The target, a DUF3820 family protein from Flavobacteriaceae: MYNQHHKGKLLELAHYKMPFGKYKGRYLVDLPIAYLVWFRQKGYPPGKLGEHMQTMLDVKSDGLEPLIRKLQKEFPL

The starting binder, a nanobody: EVQLVESGGGLVQTGDSLRLSCAASGSTSGIRSMAWFRQAPGKQRELVARVYGSGVTIYADFAKVRFTISRDTAKQTVYLQMSSLRPEDTAVYYCAVNLDFRWYWGQGTQVTVSS

This is the structural model for those sequences.
């Protein structure tokens, strides 16, 4: 079990949705890797969105997408 | 080119604590996450813990109670604090960084936990 502090940040990431563009309304975990790479190349949005997009790309690259989906199931909003 | 230097391994007894350190140097811009992996003899290398630039941490099930990953962003250094060590934790521990979606590995540091 993750400690509460680290679980809070991970859960925030797991429930974050894209607020604009082609995939508006989708969870970041549901964005294609290529879409996230495009933002990495052009510049992530400022603030929390950009931070989470950057982290989500790394999570997908590390093969940990299933952990995000498990957290969505176990701890729904 | 990024270089990783691990330290802090050694021989300890069951129940002891041990802190591993890993300093990243060279071309460190673009590091997305830092991590510790371990490999016991005859076993596959497995994730212990990972920390992203945002501070999000991810732990393997065996590590999430007893181990803590942290980093010092100014020094580009990642730490693994291991507590309540067991003989099953005996392994070579590898520092790793994810740079531009590729993993780069240190040479590893041996941790041996005796009963």
């Amino acid at each position: 079990m993750y400690n509460q502090h680290h679980k809070g940040k991970l859960l925030e990431l797991a429930h974050y949705k894209m607020p604009f563009g082609k995939y508006k309304g989708r969870y970041l975990v549901d964005l294609p890797i290529a879409y996230l790479v495009w933002f990495r190349q052009k510049g992530y949005p400022p603030g929390k969105l950009g931070e989470h997009m950057q982290t989500m790309l790394d999570v997908k690259s590390d093969g940990l997408e299933p952990l995000i989906r498990k957290l969505q199931k176990e701890f729904p909003l | 080119e990024v270089q990783l230097v691990e330290s802090g391994g050694g021989l300890v007894q069951t129940g002891d604590s041990l802190r591993l350190s890993c300093a990243a140097s060279g071309s460190t811009s673009g590091i997305r996450s830092m991590a510790w992996f371990r490999q016991a003899p005859g076993k596959q290398r497995e994730l212990v813990a990972r920390v992203y630039g945002s501070g999000v941490t991810i732990y393997a099930d065996f590590a999430k109670v007893r181990f803590t990953i942290s980093r010092d962003t100014a020094k580009q250094t990642v730490y693994l604090q291991m507590s309540s060590l067991r003989p099953e934790d005996t392994a070579v521990y590898y520092c790793a960084v994810n740079l531009d979606f590729r993993w780069y590995w240190g040479q590893g540091t041996q941790v041996t936990v005796s009963s």

Residues are numbered sequentially along each chain, not by an antibody scheme. However plausible they look, all structures and binding effects here are computed, not measured.

The site is mostly helical, and the binder meets it chiefly through its CDR2 loop. There, binder Y52 lies against target T55, D58 and V59 and hydrogen-bonds to D62, which also forms a salt bridge with binder R50. Binder S54 hydrogen-bonds to target T55, V56 rests on target K9 and T55, I58 on target L10 and L67, and Y59 on target Y2 and H6. Outside CDR2, binder R32 (CDR1) meets target D58, F101 (CDR3) meets target R40 and S61, and framework K64 touches target M1. Each design adds mutations to the best binder so far, the parent, and is compared with it.

The binder bearing Y52→R + S54→W + F101→L is predicted to stick to the target far worse than the parent. It has no reliable pose, so we can only reason from the old contacts. Arginine replaces a ring that both packs and hydrogen-bonds, and tryptophan is much bulkier than serine, but the mutations cannot be judged separately.

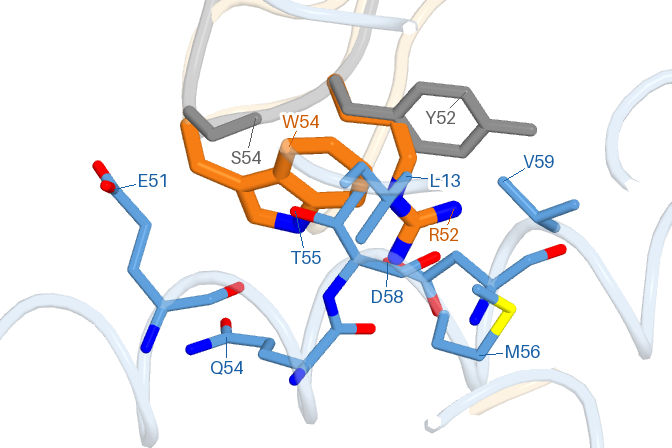
Y52→R and S54→W laid onto the parent's pose near target T55, D58 and V59, with old side chains gray, new ones orange and target residues blue. Dashes in these pictures mark polar contacts in a single prediction; the discussion ignores those that don't recur across predictions.

With S54→D, the binder is predicted to bind less tightly. The serine hydrogen-bonds to target T55, while the aspartate's placement is uncertain. One plausible cost is a negative charge brought near target E51.

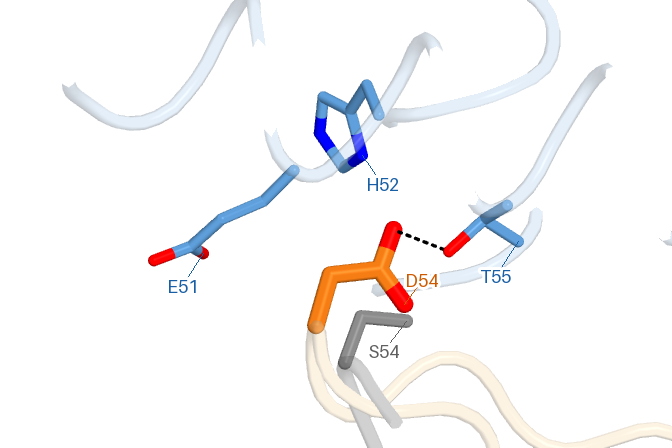
S54→D beside target E51, H52 and T55.

Carrying S54→R + D100→F + F101→M, the modelled complex is less stable than the parent's. Binder D100 has no lasting contact to lose, but S54 and F101 both touch the target. With no trustworthy pose, we cannot tell whether the long arginine or the CDR3 changes are responsible.

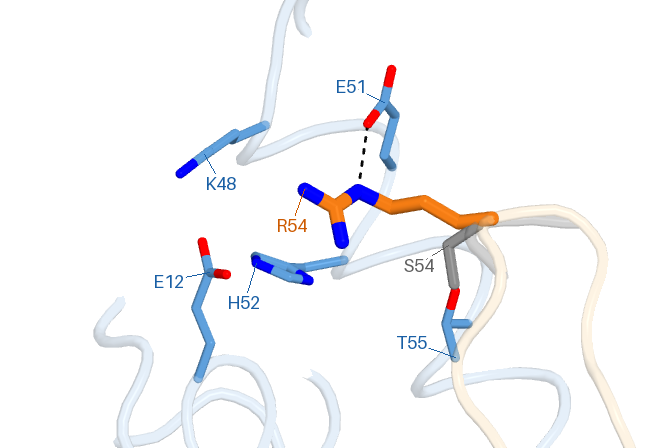
S54→R near target E51, H52 and T55.

For T57→S + Y59→R + F101→M, the predicted effect on binding is unfavorable. Binder T57 only grazes target H6 and L10, whereas Y59 and F101 press aromatic rings against the target. Trading both rings for flexible chains may cost packing, though the new arrangement is unresolved.

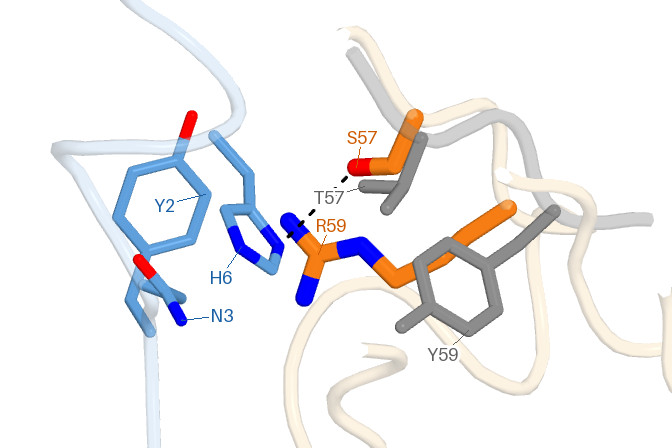
Y59→R and T57→S near target Y2, N3 and H6.

The binder bearing Y52→F + T57→L + Y59→W is expected to hold the target less well than the parent. Phenylalanine lacks the hydroxyl with which binder Y52 can hydrogen-bond to target D62. That is a possible cause, but two other side chains grow at once, and no dependable pose emerges.

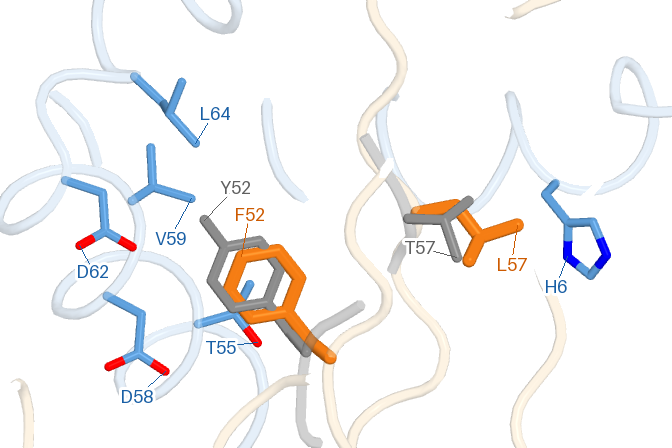
Y52→F and T57→L with target H6, T55, V59 and D62.

With R32→S + Y52→W + F101→T, predicted binding is weaker. Smaller residues replace those that reach target D58, R40 and S61, and a larger ring must fit where binder Y52 sat. Any of these could matter, since the model cannot place this binder with confidence.

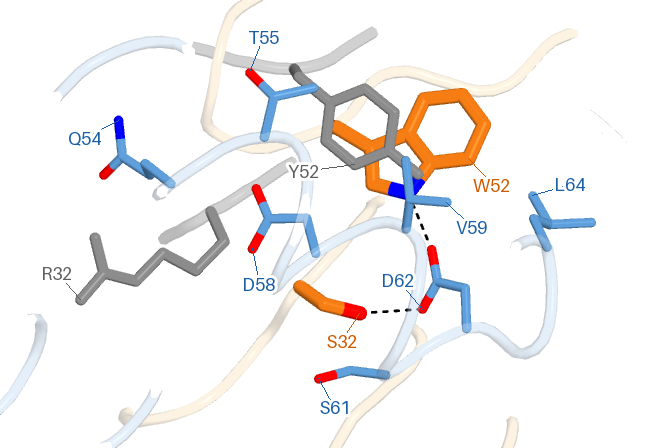
Y52→W and R32→S near target T55, D58, V59 and D62.

Carrying R32→K + V56→Q + I58→Q, the complex is predicted to be far less stable. Lysine keeps the charge near target D58, but the glutamines put polar amides where binder V56 packs on target K9 and T55, and I58 on target L10 and L67. Lost hydrophobic contact is a reasonable guess, without a settled pose to confirm it.

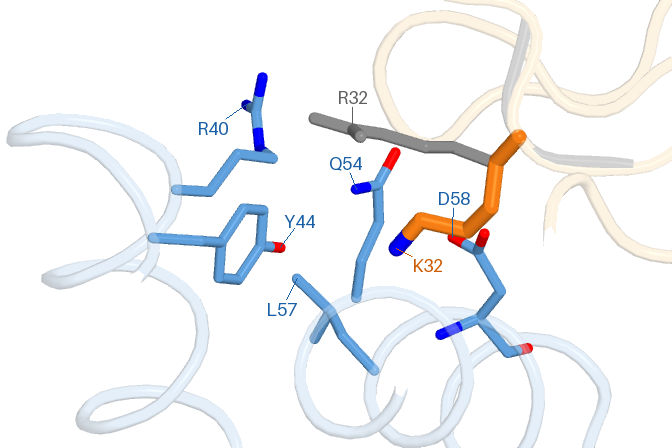
R32→K laid onto the parent's pose near target R40, Q54 and D58.

The computed effect of G53→A + T57→I + D100→N is favorable, and this design becomes the parent. Binder I57 now packs against target H6, which threonine only brushed, while positions 53 and 100 make no steady contact before or after. Binder D61, in the framework, gains a salt bridge to target K70, although Y59 leaves target H6 and K64 leaves target M1. The nonpolar isoleucine may help, but it is not tested alone.

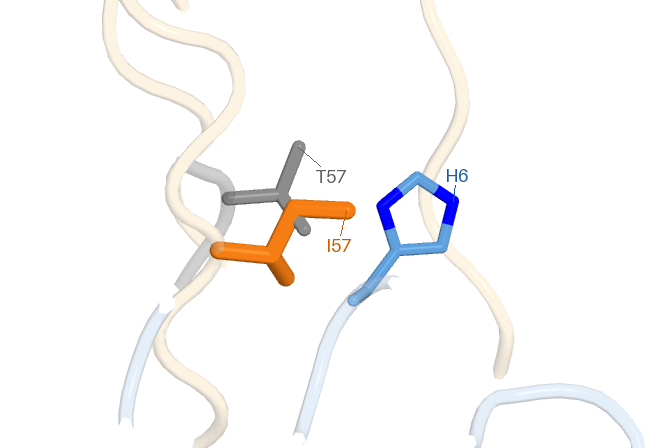
T57→I beside target H6.

The binder bearing G55→R is predicted to stick less well than the parent. This CDR2 glycine skims target H6 and K9, and arginine only skims K9. It may add a positive charge too near that lysine, or the loop may need glycine's backbone freedom.

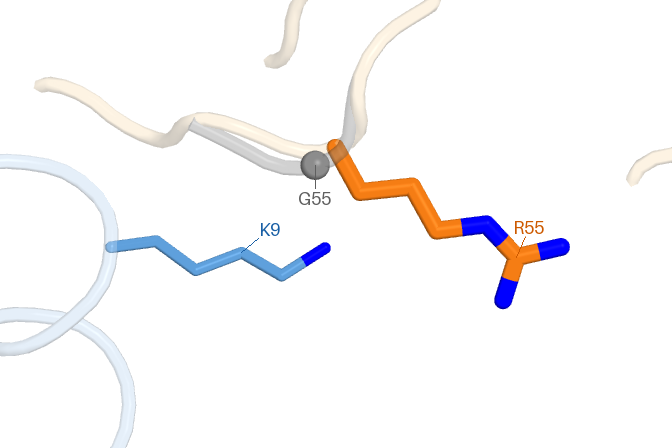
G55→R beside target K9.

With Y59→W, the binder is expected to bind less tightly. The tyrosine has no persistent contact in this parent, whereas tryptophan packs against target Y2 and H6. The contacts therefore do not explain the loss: touching more of the target need not improve a design.

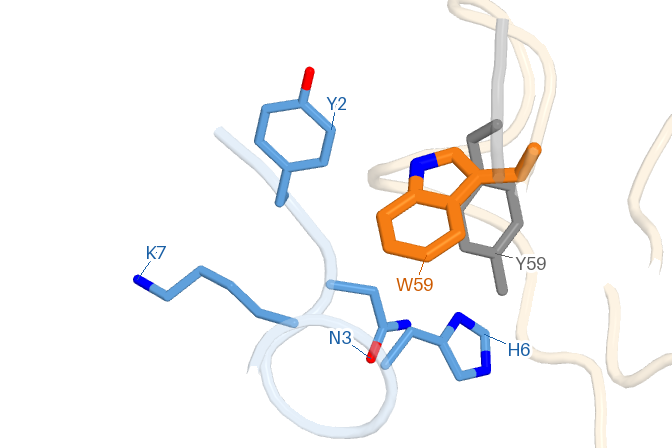
Y59→W near target Y2 and H6.

Carrying F101→R, the modelled complex is more stable, making this the new parent. The phenylalanine rested on target S61, and the arginine sits close to target R40. Like charges should repel, so the contacts offer no explanation for the gain.

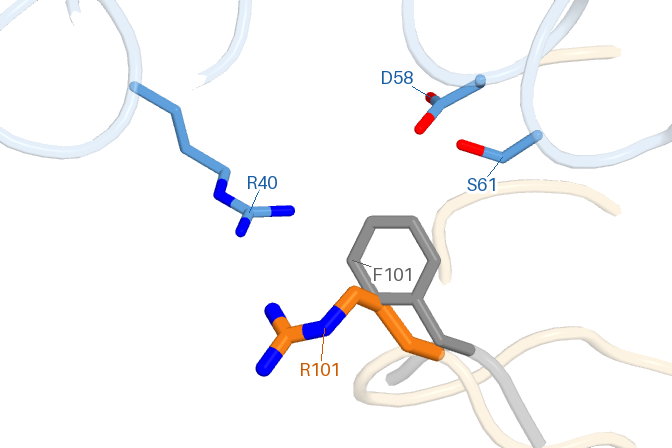
F101→R with target R40, D58 and S61.

For I58→L + Y59→W + R101→K, the predicted effect is unfavorable. Binder L58 keeps isoleucine's contacts with target L10, V59 and L64 and adds L67. The ring at binder position 59 moves from target Y2 to H6, and K101 makes no steady contact. Since Y59→W also loses on its own, it is a suspect here, and the leucine's effect remains open.

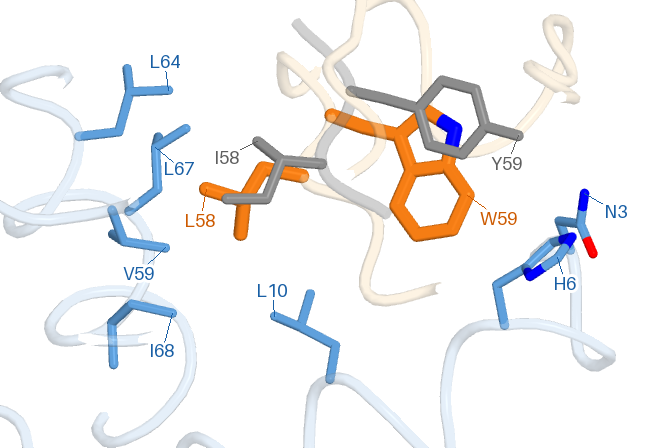
I58→L and Y59→W among target H6, L10, V59, L64 and L67.

The binder bearing I57→T + N100→D + R101→F is predicted to stick far worse than the parent. Binder T57 again only grazes target H6 and L10, D100 stays out of contact, and F101 packs on target R40. Binder L47 and R50 lose target L64, and V56 loses target L13. These reversions leave only A53 from the earlier gains, suggesting that alanine alone does not account for them.

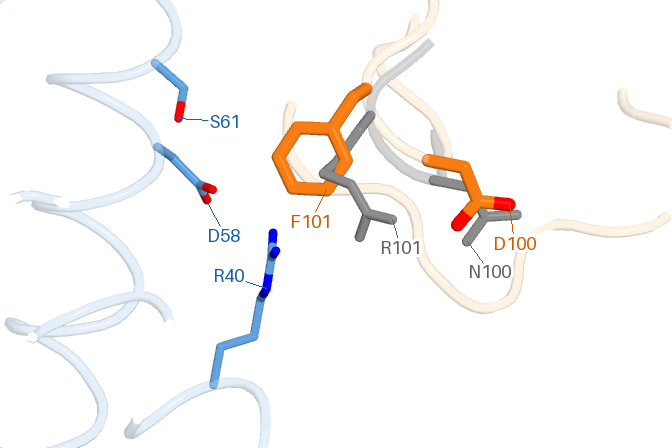
R101→F and N100→D near target R40, D58 and S61.

With A53→S + R101→F + W103→P, predicted binding is far tighter, and all three mutations are carried forward. Binder F101 replaces the like-charge pairing with packing on target R40, L57 and S61. Neither S53 nor P103 makes steady contact, and the old tryptophan only brushed target D62. Yet binder S33 gains a hydrogen bond to target D62, and N98 bonds to target S61 and D62. Because phenylalanine fared worse than arginine in an earlier parent, the accompanying mutations may be reshaping the loops in its favor.

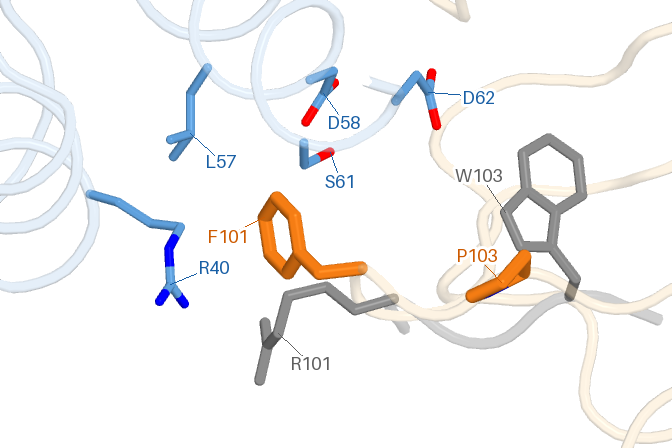
R101→F and W103→P with target R40, L57, S61 and D62.

Carrying L99→I, the modelled complex is about as stable as the parent's, so the parent stays. Neither residue at this CDR3 position steadily touches the target. Binder R32 and N100 gain hydrogen bonds to target Q54 and R40, respectively, while S33 and S54 lose theirs to target D62 and K9, and R50 leaves target L64. These shifts may roughly cancel.

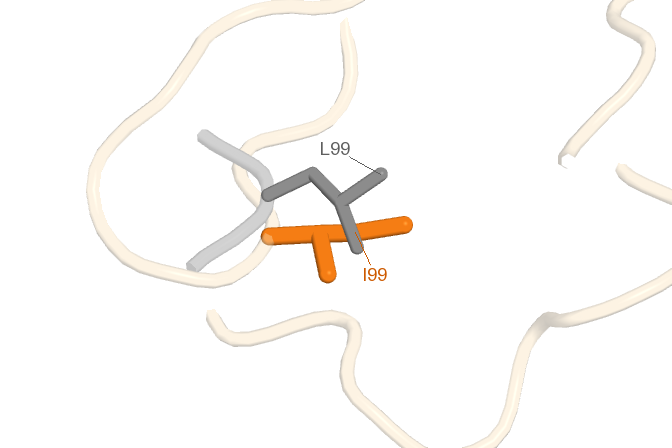
L99→I, with no target residue close enough to be drawn.

The computed effect of R50→V + S54→Y + F101→L is favorable, giving a new parent. Binder V50 gives up the salt bridge to target D62 and only grazes D62 and L64. Binder Y54 trades serine's hydrogen bonds with target K9 and T55 for one with Q54, and packs on target E51 and Q54. Binder L101 keeps the packing on target R40, L57 and S61 and adds a backbone hydrogen bond to S61. Elsewhere, binder R32 bonds to target Q54, while I58 leaves target L64 and N98 loses its bond to target S61. No single mutation can take the credit, but the salt bridge seems dispensable in this combination.

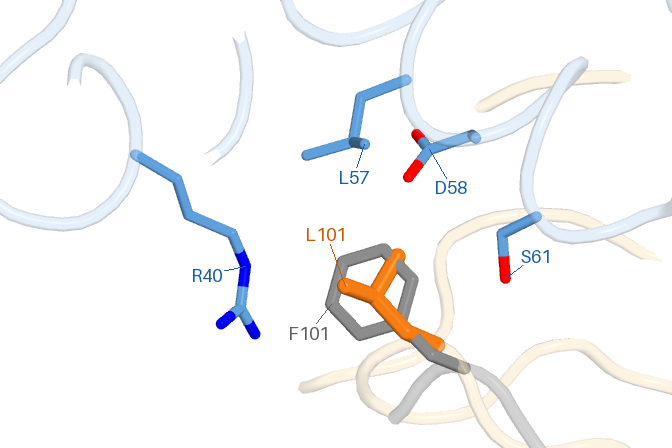
F101→L with target R40, L57, D58 and S61.

The binder bearing R32→G + Y54→T + I58→T is expected to stick less well than the parent. Glycine loses the salt bridge to target D58 and the hydrogen bond to target Q54. Binder T54 bonds to target T55 but no longer covers E51, and T58 keeps target L10 but loses L67. Binder Y52 also lets go of target D62, and V56 of target L13. A new bond from binder S53 to target Q54 apparently cannot make up for these losses.

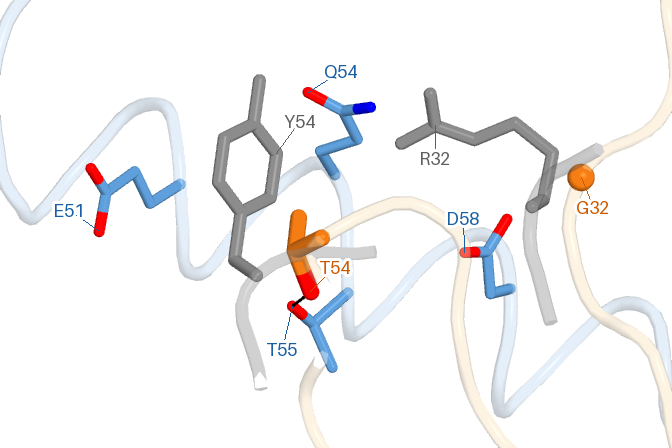
Y54→T and R32→G near target E51, Q54, T55 and D58.

With R32→K + Y54→R + L101→N, the binder is predicted to bind far less tightly. Binder K32 keeps the salt bridge to target D58, but loses target Q54 and approaches the positive target R40. Binder R54 retains only its packing on target E51, and polar N101 merely brushes target R40, abandoning L57 and S61. Preserving the charge at position 32 is thus not enough to sustain this combination.

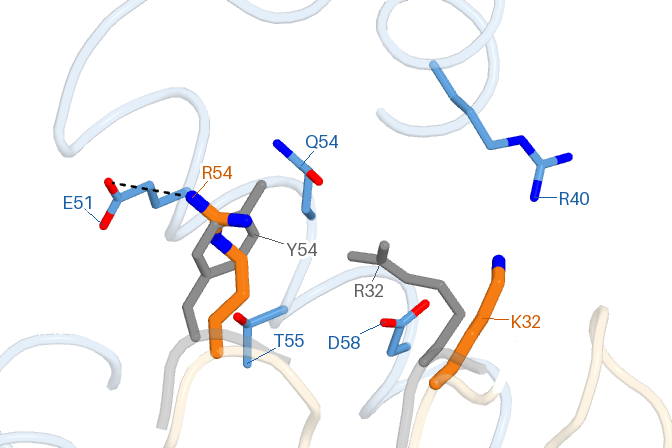
Y54→R and R32→K near target R40, E51, Q54 and D58.

Carrying R32→S + Y59→G + L101→I, the modelled complex is far less stable. Binder S32 still touches target D58 but forms neither the salt bridge nor the bond to target Q54. Binder G59 loses tyrosine's packing and backbone hydrogen bond with target Y2. Binder I101 only skims target R40 and S61, hinting that side-chain shape matters here, although this mutation is not isolated.

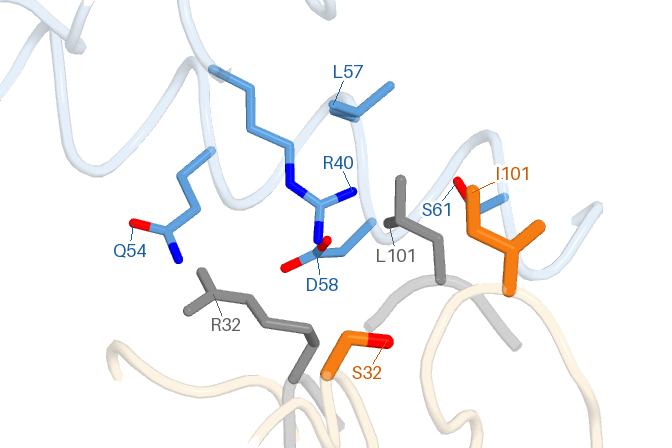
L101→I and R32→S with target R40, Q54, L57, D58 and S61.

The best design overall carries R50→V + G53→S + S54→Y + T57→I + D100→N + F101→L + W103→P. It has a confidently modelled interface and is predicted to bind far better than the start.

Its sequence: EVQLVESGGGLVQTGDSLRLSCAASGSTSGIRSMAWFRQAPGKQRELVAVVYSYGVIIYADFAKVRFTISRDTAKQTVYLQMSSLRPEDTAVYYCAVNLNLRPYWGQGTQVTVSS

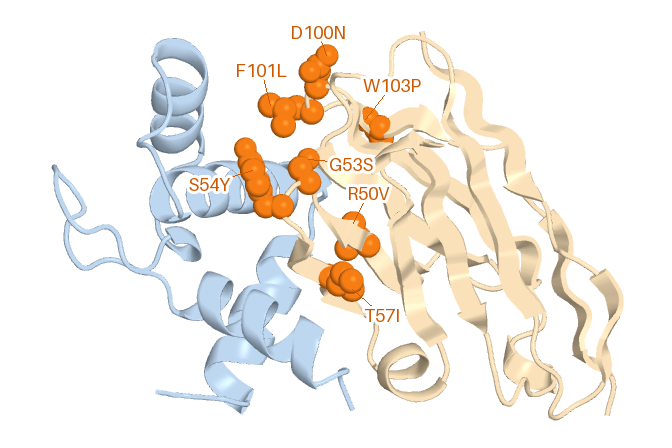
The final complex, with the target pale blue, the binder pale orange and side chains that differ from the start as orange spheres.

Against this target, the predictions favor a hydrophobic CDR2 surface bordered by polar contacts. Binder V56 and I58 cover target L10, L13 and L67, with I57 on target H6 and framework L47 on target L64. Tyrosines combine packing with hydrogen bonding: binder Y52 at target T55, D58, V59 and D62, Y54 at target E51 and Q54, and Y59 at target Y2. Binder R32 supplies a long, positive side chain for target D58 and Q54, S33 and N98 offer small polar groups to target D62, and the acidic binder D61 pairs with target K70. At binder position 101, leucine or phenylalanine suits target R40, L57 and S61 in the later designs, though the preference depends on the surrounding sequence.

The clearest things to avoid in the binder are aspartate at 54, arginine at 55 and tryptophan at 59, each predicted to weaken binding on its own. With less certainty, because these mutations come in groups, the predictions also disfavor replacing R32 or Y52, making 56 or 58 polar, and putting a small polar or beta-branched side chain at 101.